The starting design was a nanobody (VHH) that sat against its target, a STAS/SEC14 domain-containing protein from Sphingobium phenoxybenzoativorans, mainly through CDR3. All structures and binding outcomes here are computed predictions, and none was measured in an experiment.

Target sequence: MISRDYSDEDGIILVTATGAWNEHDVDQHYEALRLEIAARRETGLPILLLSDVTQAKRQAPAVERRTMWQIEQTFAPGDRLAVLVTDADDKAHVRGLLGKADMAAFSSKIAAQMWLLYEGLEAPR

Starting nanobody: DVQLVESGGGLVQAGGSLRVSCAASGRTSSIYFIGWFRQAPGKEREFVAAIRWSSGSTYYADSVKGRFTISRDSAKNTVYLQMNSLKPEDTAVYYCAAITDYGAMDFFDKDDYKYWGQGTQVTVSS

Predicted complex (target, then binder):
Amino acid sequence: MISRDYSDEDGIILVTATGAWNEHDVDQHYEALRLEIAARRETGLPILLLSDVTQAKRQAPAVERRTMWQIEQTFAPGDRLAVLVTDADDKAHVRGLLGKADMAAFSSKIAAQMWLLYEGLEAPR
Amino acid sequence: DVQLVESGGGLVQAGGSLRVSCAASGRTSSIYFIGWFRQAPGKEREFVAAIRWSSGSTYYADSVKGRFTISRDSAKNTVYLQMNSLKPEDTAVYYCAAITDYGAMDFFDKDDYKYWGQGTQVTVSS
């Protein structure tokens, strides 16, 4: 189950994912997300997204690969993606998948939110 | 590479105050956060406070909020932890640490800190 909430007062898109999903679910999610992103691009501000997967199971590799492909089609330079996980093993796993300077994994929601809003403005190359 | 050196630890009576310092040197421009952690005998190293290097924003563990203040002297590359209203349960080795990896910005998590000082002992007597 993947859901989206666009009502955050700081402009953060909240994605909540629970349990398990398939590649079709990933595609449907990113199709919907891209419509919202297109509208937000009109403001000129970068996209800030928090993906809460703390209630999700680790997905099959094919689903993870499809997700990474969709991320690459969806986000632009300057956007920030924070992934919220439960424990250190999941944090390391997600960090290995993401591999990008504007995308990071956290086990603290507060740290993720602060990174999205204030701390993630300059990535080392 | 970043080097961190703590100083200012010691023995203090309950209710007293103590300030510990963390001097940073080396590639200090790579620092995103400086944090203070503490480790009591037989326990895991726990988060105490963190400061964002560029902005000066501060964050605290619930157990020290209102009693401890983290601050930075931007001219000296030095971070301070002012500890007031000290309790015997504050007795620990205090470590400063640095986040220098943009991909590891979870400042509450000790595992995101790459560089660590050697620690300074704080002992609070009853």

Residues are numbered sequentially along each chain, not by an antibody scheme. In CDR3, Asp106, Asp109 and Asp112 formed salt bridges with target Lys91, and Asp112 also paired with target Arg95. Binder Met105, Phe107 and Phe108 covered a largely hydrophobic surface that included target Phe106, Ile110, Ala111, Met114 and Trp115, while binder Tyr102 reached the target's C-terminal tail. From CDR2, Arg52 paired with target Glu119 and Tyr59 rested on target Met114.

The first step mutated binder Tyr32 to Leu and Asp112 to Glu, and was predicted to diminish binding greatly. Tyr32, in CDR1, had only grazed the target's tail, whereas Asp112 had bridged target Lys91 and Arg95. Glutamate keeps the charge but reaches farther, which may have spoiled that geometry. The variant could not be placed reliably, however, and either mutation could have been responsible.

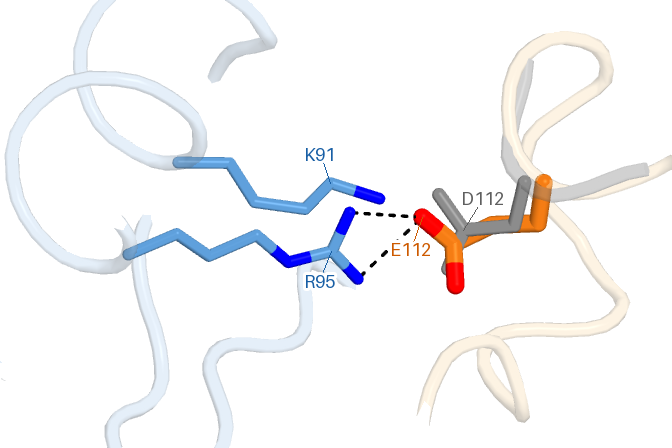
Binder Asp112 to Glu beside target Lys91 and Arg95, with the old side chain gray, the new one orange and target residues blue. Here and below, any dashes link polar atoms that lie close in one sampled model; the text follows the consensus of the predictions, so the two can differ.

Mutating binder Tyr102 to Arg was predicted to diminish binding. The tyrosine had lain against target Ala101, Trp115 and the tail, hydrogen bonding to the backbone of Gly120. No dependable pose emerged for arginine, but a flexible, charged chain was plausibly a poor substitute for a flat ring there.

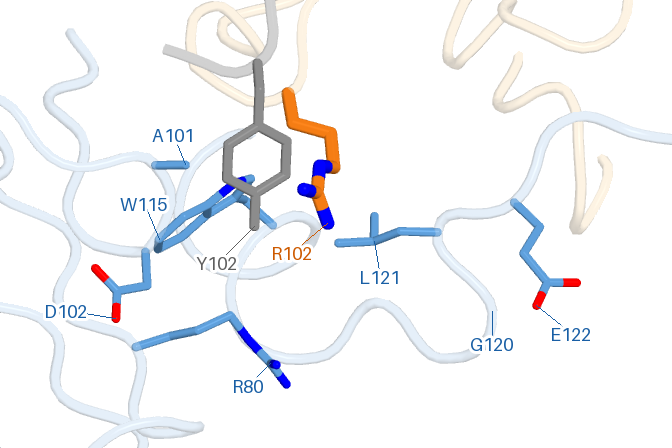
Binder Tyr102 to Arg, with target Arg80, Ala101, Trp115 and Gly120.

Next came binder Tyr102 to Phe with Met105 to Asn, which sharply diminished predicted binding. Phenylalanine lacked the tyrosine's hydroxyl, and asparagine put a short polar amide where methionine had touched target Phe106, Trp115 and Glu119. The binding mode became uncertain, and this step alone could not separate the two effects.

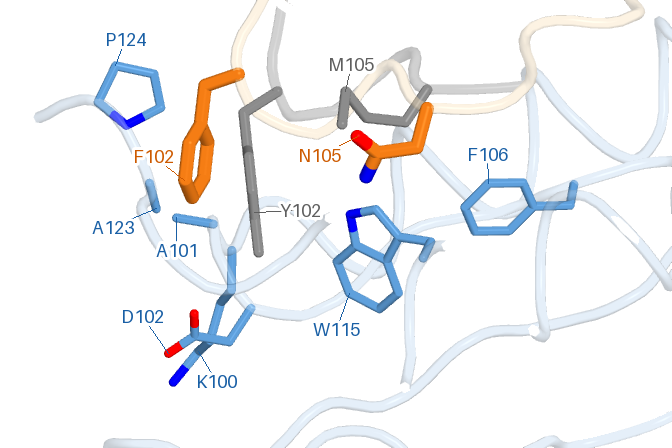
Binder Tyr102 to Phe and Met105 to Asn, overlaid on the earlier pose near target Ala101, Phe106 and Trp115.

With binder Met105 to Val and Phe108 to Leu, predicted binding stayed about the same. Val105 still met target Phe106 and Trp115 but lost Glu119, and Leu108 kept target Ser108 but lost Ile110. Binder Tyr102 also slipped off target Trp115. Smaller hydrophobic residues thus seemed tolerable at these CDR3 positions, but they offered no gain and were not kept.

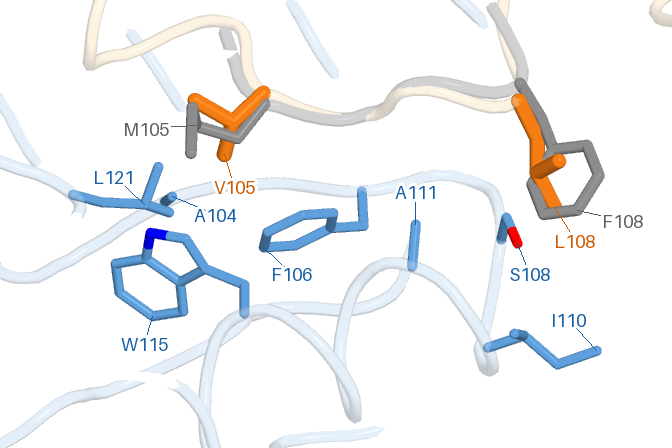
Binder Met105 to Val and Phe108 to Leu, with target Phe106, Ser108, Ile110 and Trp115.

Pairing binder Tyr59 to Asp with Tyr102 to Thr was predicted to diminish binding. One ring had covered target Met114, and the other target Trp115 and the tail. Small polar replacements probably gave up that packing, although no trustworthy pose was available to confirm it.

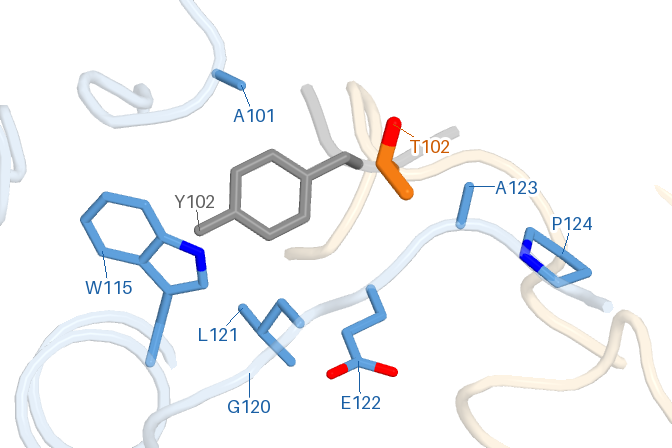
Binder Tyr102 to Thr, with target Ala101, Trp115 and Gly120 through Pro124.

When binder Asp109 went to Ser and Asp112 to Glu, predicted binding was greatly diminished. Serine removed a charge facing target Lys91, glutamate lengthened the side chain between target Lys91 and Arg95, and the complex lost a clear arrangement. Glu112 had now appeared in two large losses, which made it suspect without isolating it.

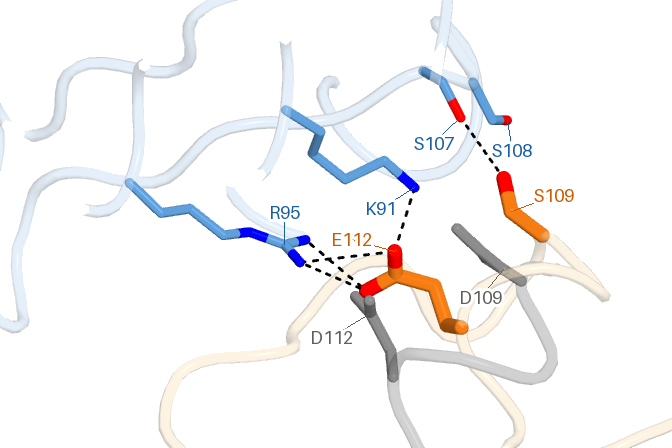
Binder Asp109 to Ser and Asp112 to Glu, with target Lys91, Arg95, Ser107 and Ser108.

Binder Phe107 to Lys was predicted to diminish binding severely. The ring had sat on the target helix at Ala111 and Met114. Where lysine would lie was unresolved, but burying its charge on that nonpolar patch would likely cost hydration with little in return.

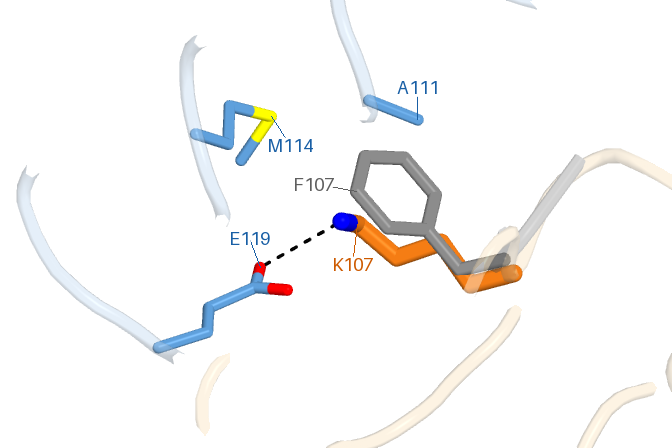
Binder Phe107 to Lys, with target Ala111, Met114 and Glu119.

Binder Tyr102 to Phe, on its own, was predicted to boost binding greatly and became the running best. The hydrogen bond to target Gly120 disappeared, and the ring settled among target Arg80, Trp115 and Tyr118, with its backbone hydrogen bonding to Trp115. Binder Tyr32 and Met105 also gained contact with target Tyr118. Removing the hydroxyl apparently let the ring join a better aromatic cluster. In hindsight, this pointed to Asn105 as the liability when the two mutations had come together.

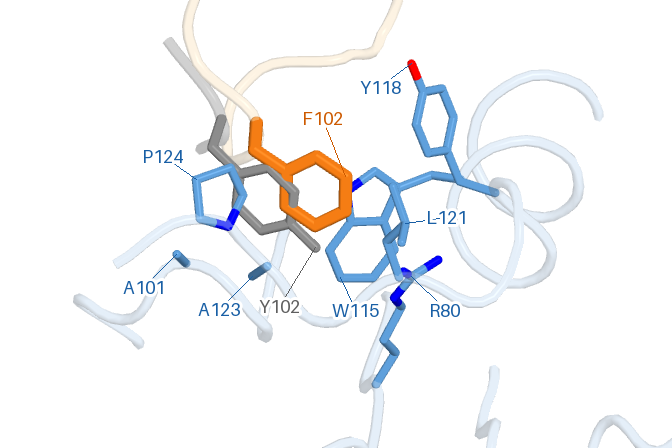
Binder Tyr102 to Phe, with target Arg80, Trp115 and Tyr118.

On that background, binder Arg52 to Met and Asp111 to Ser boosted predicted binding, and both were carried forward. By then Arg52 had been leaning on target Tyr118 without its original salt bridge. Methionine kept that contact and added target Met114, a reasonable match for a nonpolar chain. Ser111 brushed target Lys91, where the aspartate had had no stable partner, and binder Asp106 gained a hydrogen bond to the backbone of target Ser108. Neither mutation was tested alone.

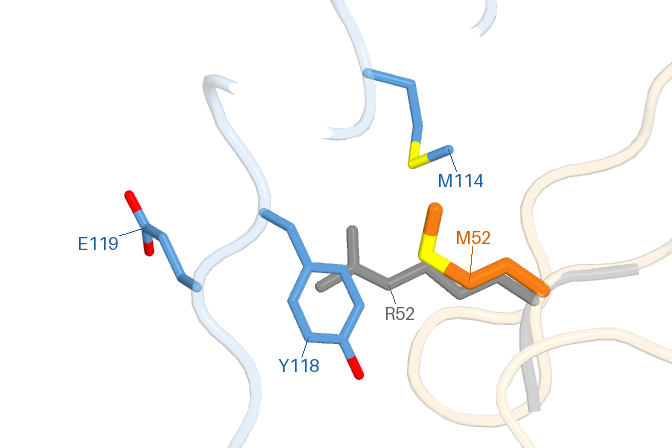
Binder Arg52 to Met, with target Met114, Tyr118 and Glu119.

The following step took binder Ser54 to Met and Phe102 to Gln, and was predicted to diminish binding substantially. Met54, in CDR2, found no lasting contact, while Gln102 only skimmed target Trp115 and the tail. Binder Tyr32 lost target Tyr118, and binder Met105 traded target Met114 and Tyr118 for Phe106 and Leu121. The pattern suggested that the aromatic cluster had come apart, though Met54 may have contributed.

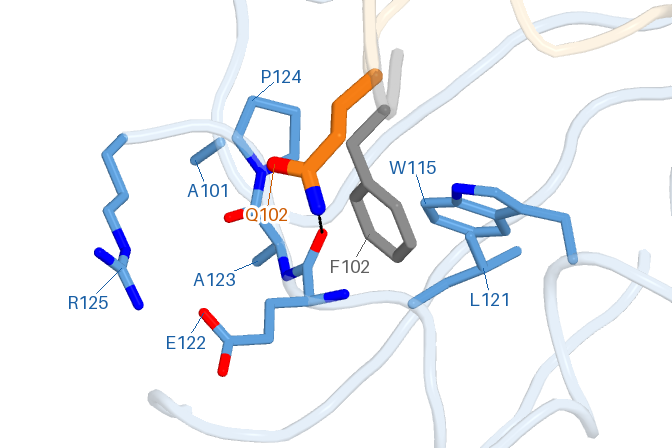
Binder Phe102 to Gln, with target Trp115 and Leu121 through Arg125.

Changing binder Asp106 to Tyr greatly diminished predicted binding. The aspartate had paired with target Lys91, touched Phe106, and hydrogen bonded to Ser107 and to the backbone of Ser107 and Ser108. A bulky neutral ring presumably could not reproduce this compact polar network, and the variant had no convincing pose.

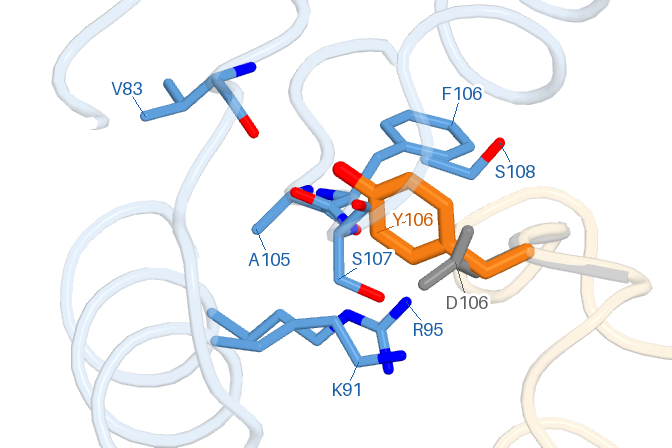
Binder Asp106 to Tyr, overlaid on the earlier pose near target Lys91, Phe106, Ser107 and Ser108.

Together, binder Tyr32 to Asn and Phe108 to Trp were predicted to diminish binding steeply. Asparagine removed a ring from target Tyr118, and tryptophan may have been too large for the spot beside target Ser108 and Ile110. With the placement in doubt, both explanations remained open.

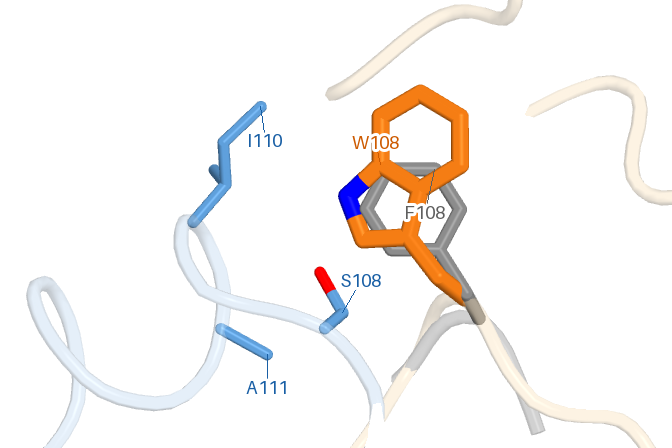
Binder Phe108 to Trp, with target Ser108, Ile110 and Ala111.

After binder Phe102 to Leu and Asp112 to Trp, predicted binding was heavily diminished. Leucine offered no aromatic face to target Trp115 and Tyr118, and tryptophan could not form salt bridges with target Lys91 and Arg95. Either loss might have sufficed, and no reliable structure distinguished them.

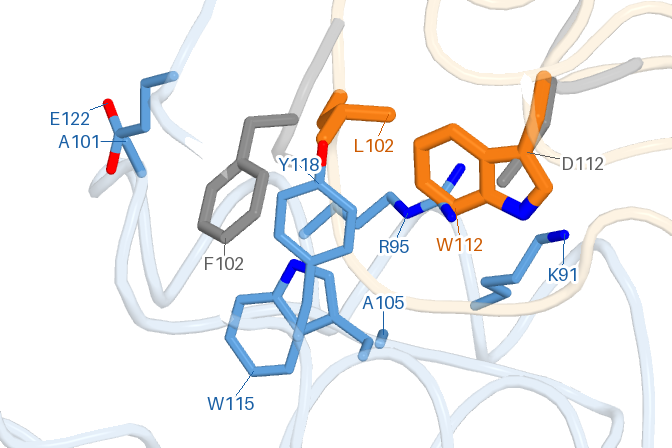
Binder Phe102 to Leu and Asp112 to Trp, overlaid on the earlier pose near target Lys91, Arg95, Trp115 and Tyr118.

Binder Ser54 to Ile with Phe107 to Leu was predicted to diminish binding by a wide margin. Ile54 lost the serine's faint contact with target Tyr118, and Leu107 reached target Ala111 but no longer Met114. Binder Asp106 and Phe108 also lost their hold on target Ser108. Taken with the lysine result, this suggested that the Phe107 ring helped seat its neighbors, although a cost from Ile54 could not be excluded.

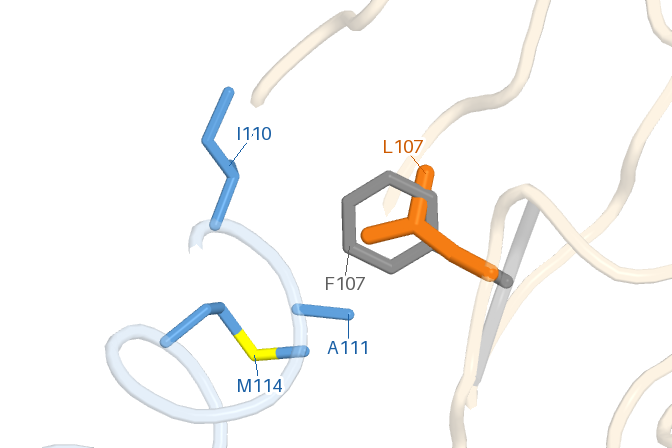
Binder Phe107 to Leu, with target Ile110, Ala111 and Met114.

Mutating binder Ser54 to Asn left predicted binding essentially unchanged, so serine stayed. Asparagine turned a glancing contact with target Tyr118 into a hydrogen bond. At the edge of an interface, such a bond may do little more than replace one to water.

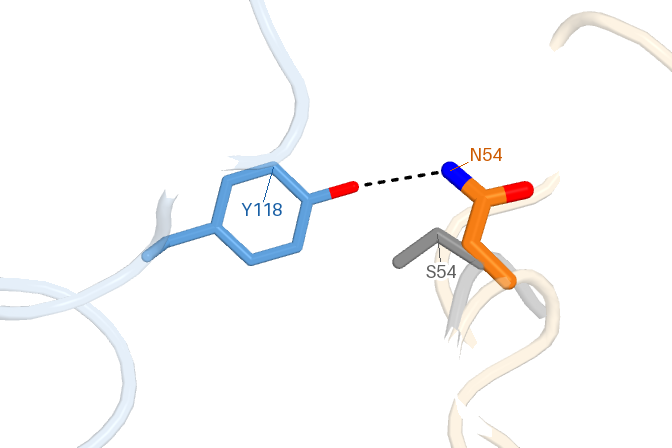
Binder Ser54 to Asn, with target Tyr118.

Binder Gly103 to Gln and Ala104 to Tyr were predicted to boost binding, and both entered the running best. The small CDR3 residues they replaced had made only marginal contacts around target Arg95. Gln103 now lay against target Lys100 and Ala101 and hydrogen bonded to the backbone of Lys100 and Met103, while Tyr104 rested on target Arg95. Aromatic rings often pair well with arginine, and the two mutations seemed to fill underused space, but their shares of the gain were unknown.

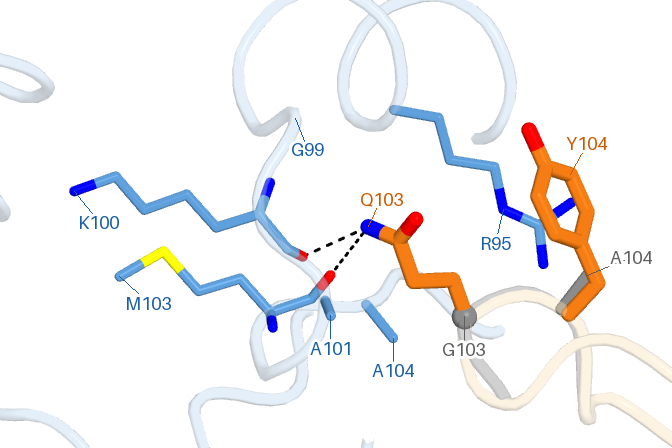
Binder Gly103 to Gln and Ala104 to Tyr, with target Arg95, Lys100, Ala101 and Met103.

Taking binder Asp109 to Trp diminished predicted binding. Tryptophan touched and hydrogen bonded to target Ser107, but gave up the salt bridge to target Lys91. The new contacts apparently did not repay the lost charge pairing.

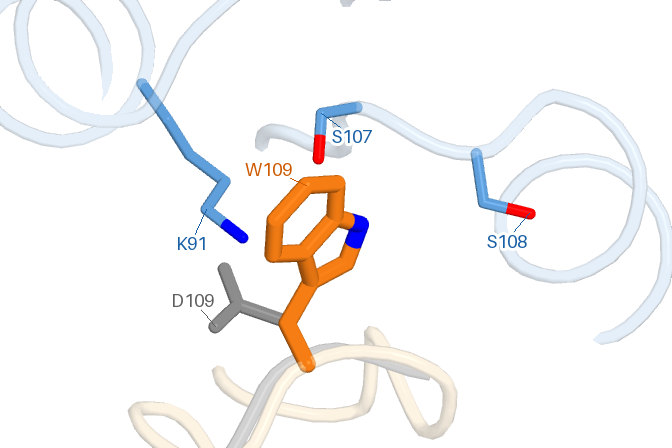
Binder Asp109 to Trp, with target Lys91, Ser107 and Ser108.

The best design overall carried Arg52 to Met, Tyr102 to Phe, Gly103 to Gln, Ala104 to Tyr and Asp111 to Ser. Together these were predicted to boost binding greatly over the start, with a confidently modelled interface.

Final nanobody: DVQLVESGGGLVQAGGSLRVSCAASGRTSSIYFIGWFRQAPGKEREFVAAIMWSSGSTYYADSVKGRFTISRDSAKNTVYLQMNSLKPEDTAVYYCAAITDFQYMDFFDKSDYKYWGQGTQVTVSS

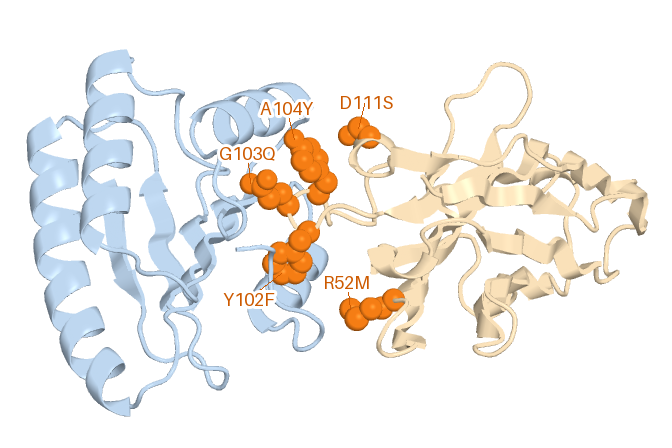
The whole final complex, with the target pale blue, the binder pale orange and side chains that differ from the start as orange spheres.

For this target, the predictions favored a CDR3 that combined acidic anchors with well-fitted hydrophobic groups. Aspartates at binder positions 106, 109 and 112 served the basic patch of target Lys91 and Arg95, with single mutations supporting the first two. Phenylalanine at binder 102 suited target Arg80, Trp115 and Tyr118 and gave the only gain traceable to one mutation, while phenylalanine at binder 107 suited target Ala111 and Met114. Binder positions 105 and 108 accepted smaller residues that stayed nonpolar. Around that core, the favored design placed binder Tyr32 and Met52 on target Tyr118, binder Gln103 along exposed target backbone, and binder Tyr104 on target Arg95.

The predictions argued against replacing the anchoring aspartates, possibly even with glutamate at 112, and against polar or charged side chains at binder 102, 105 or 107. Tryptophan at binder 108 and larger hydrophobic residues at binder 54 also deserved caution, though they appeared only in paired mutations. An added hydrogen bond was not enough by itself to improve predicted binding, particularly when it cost a salt bridge.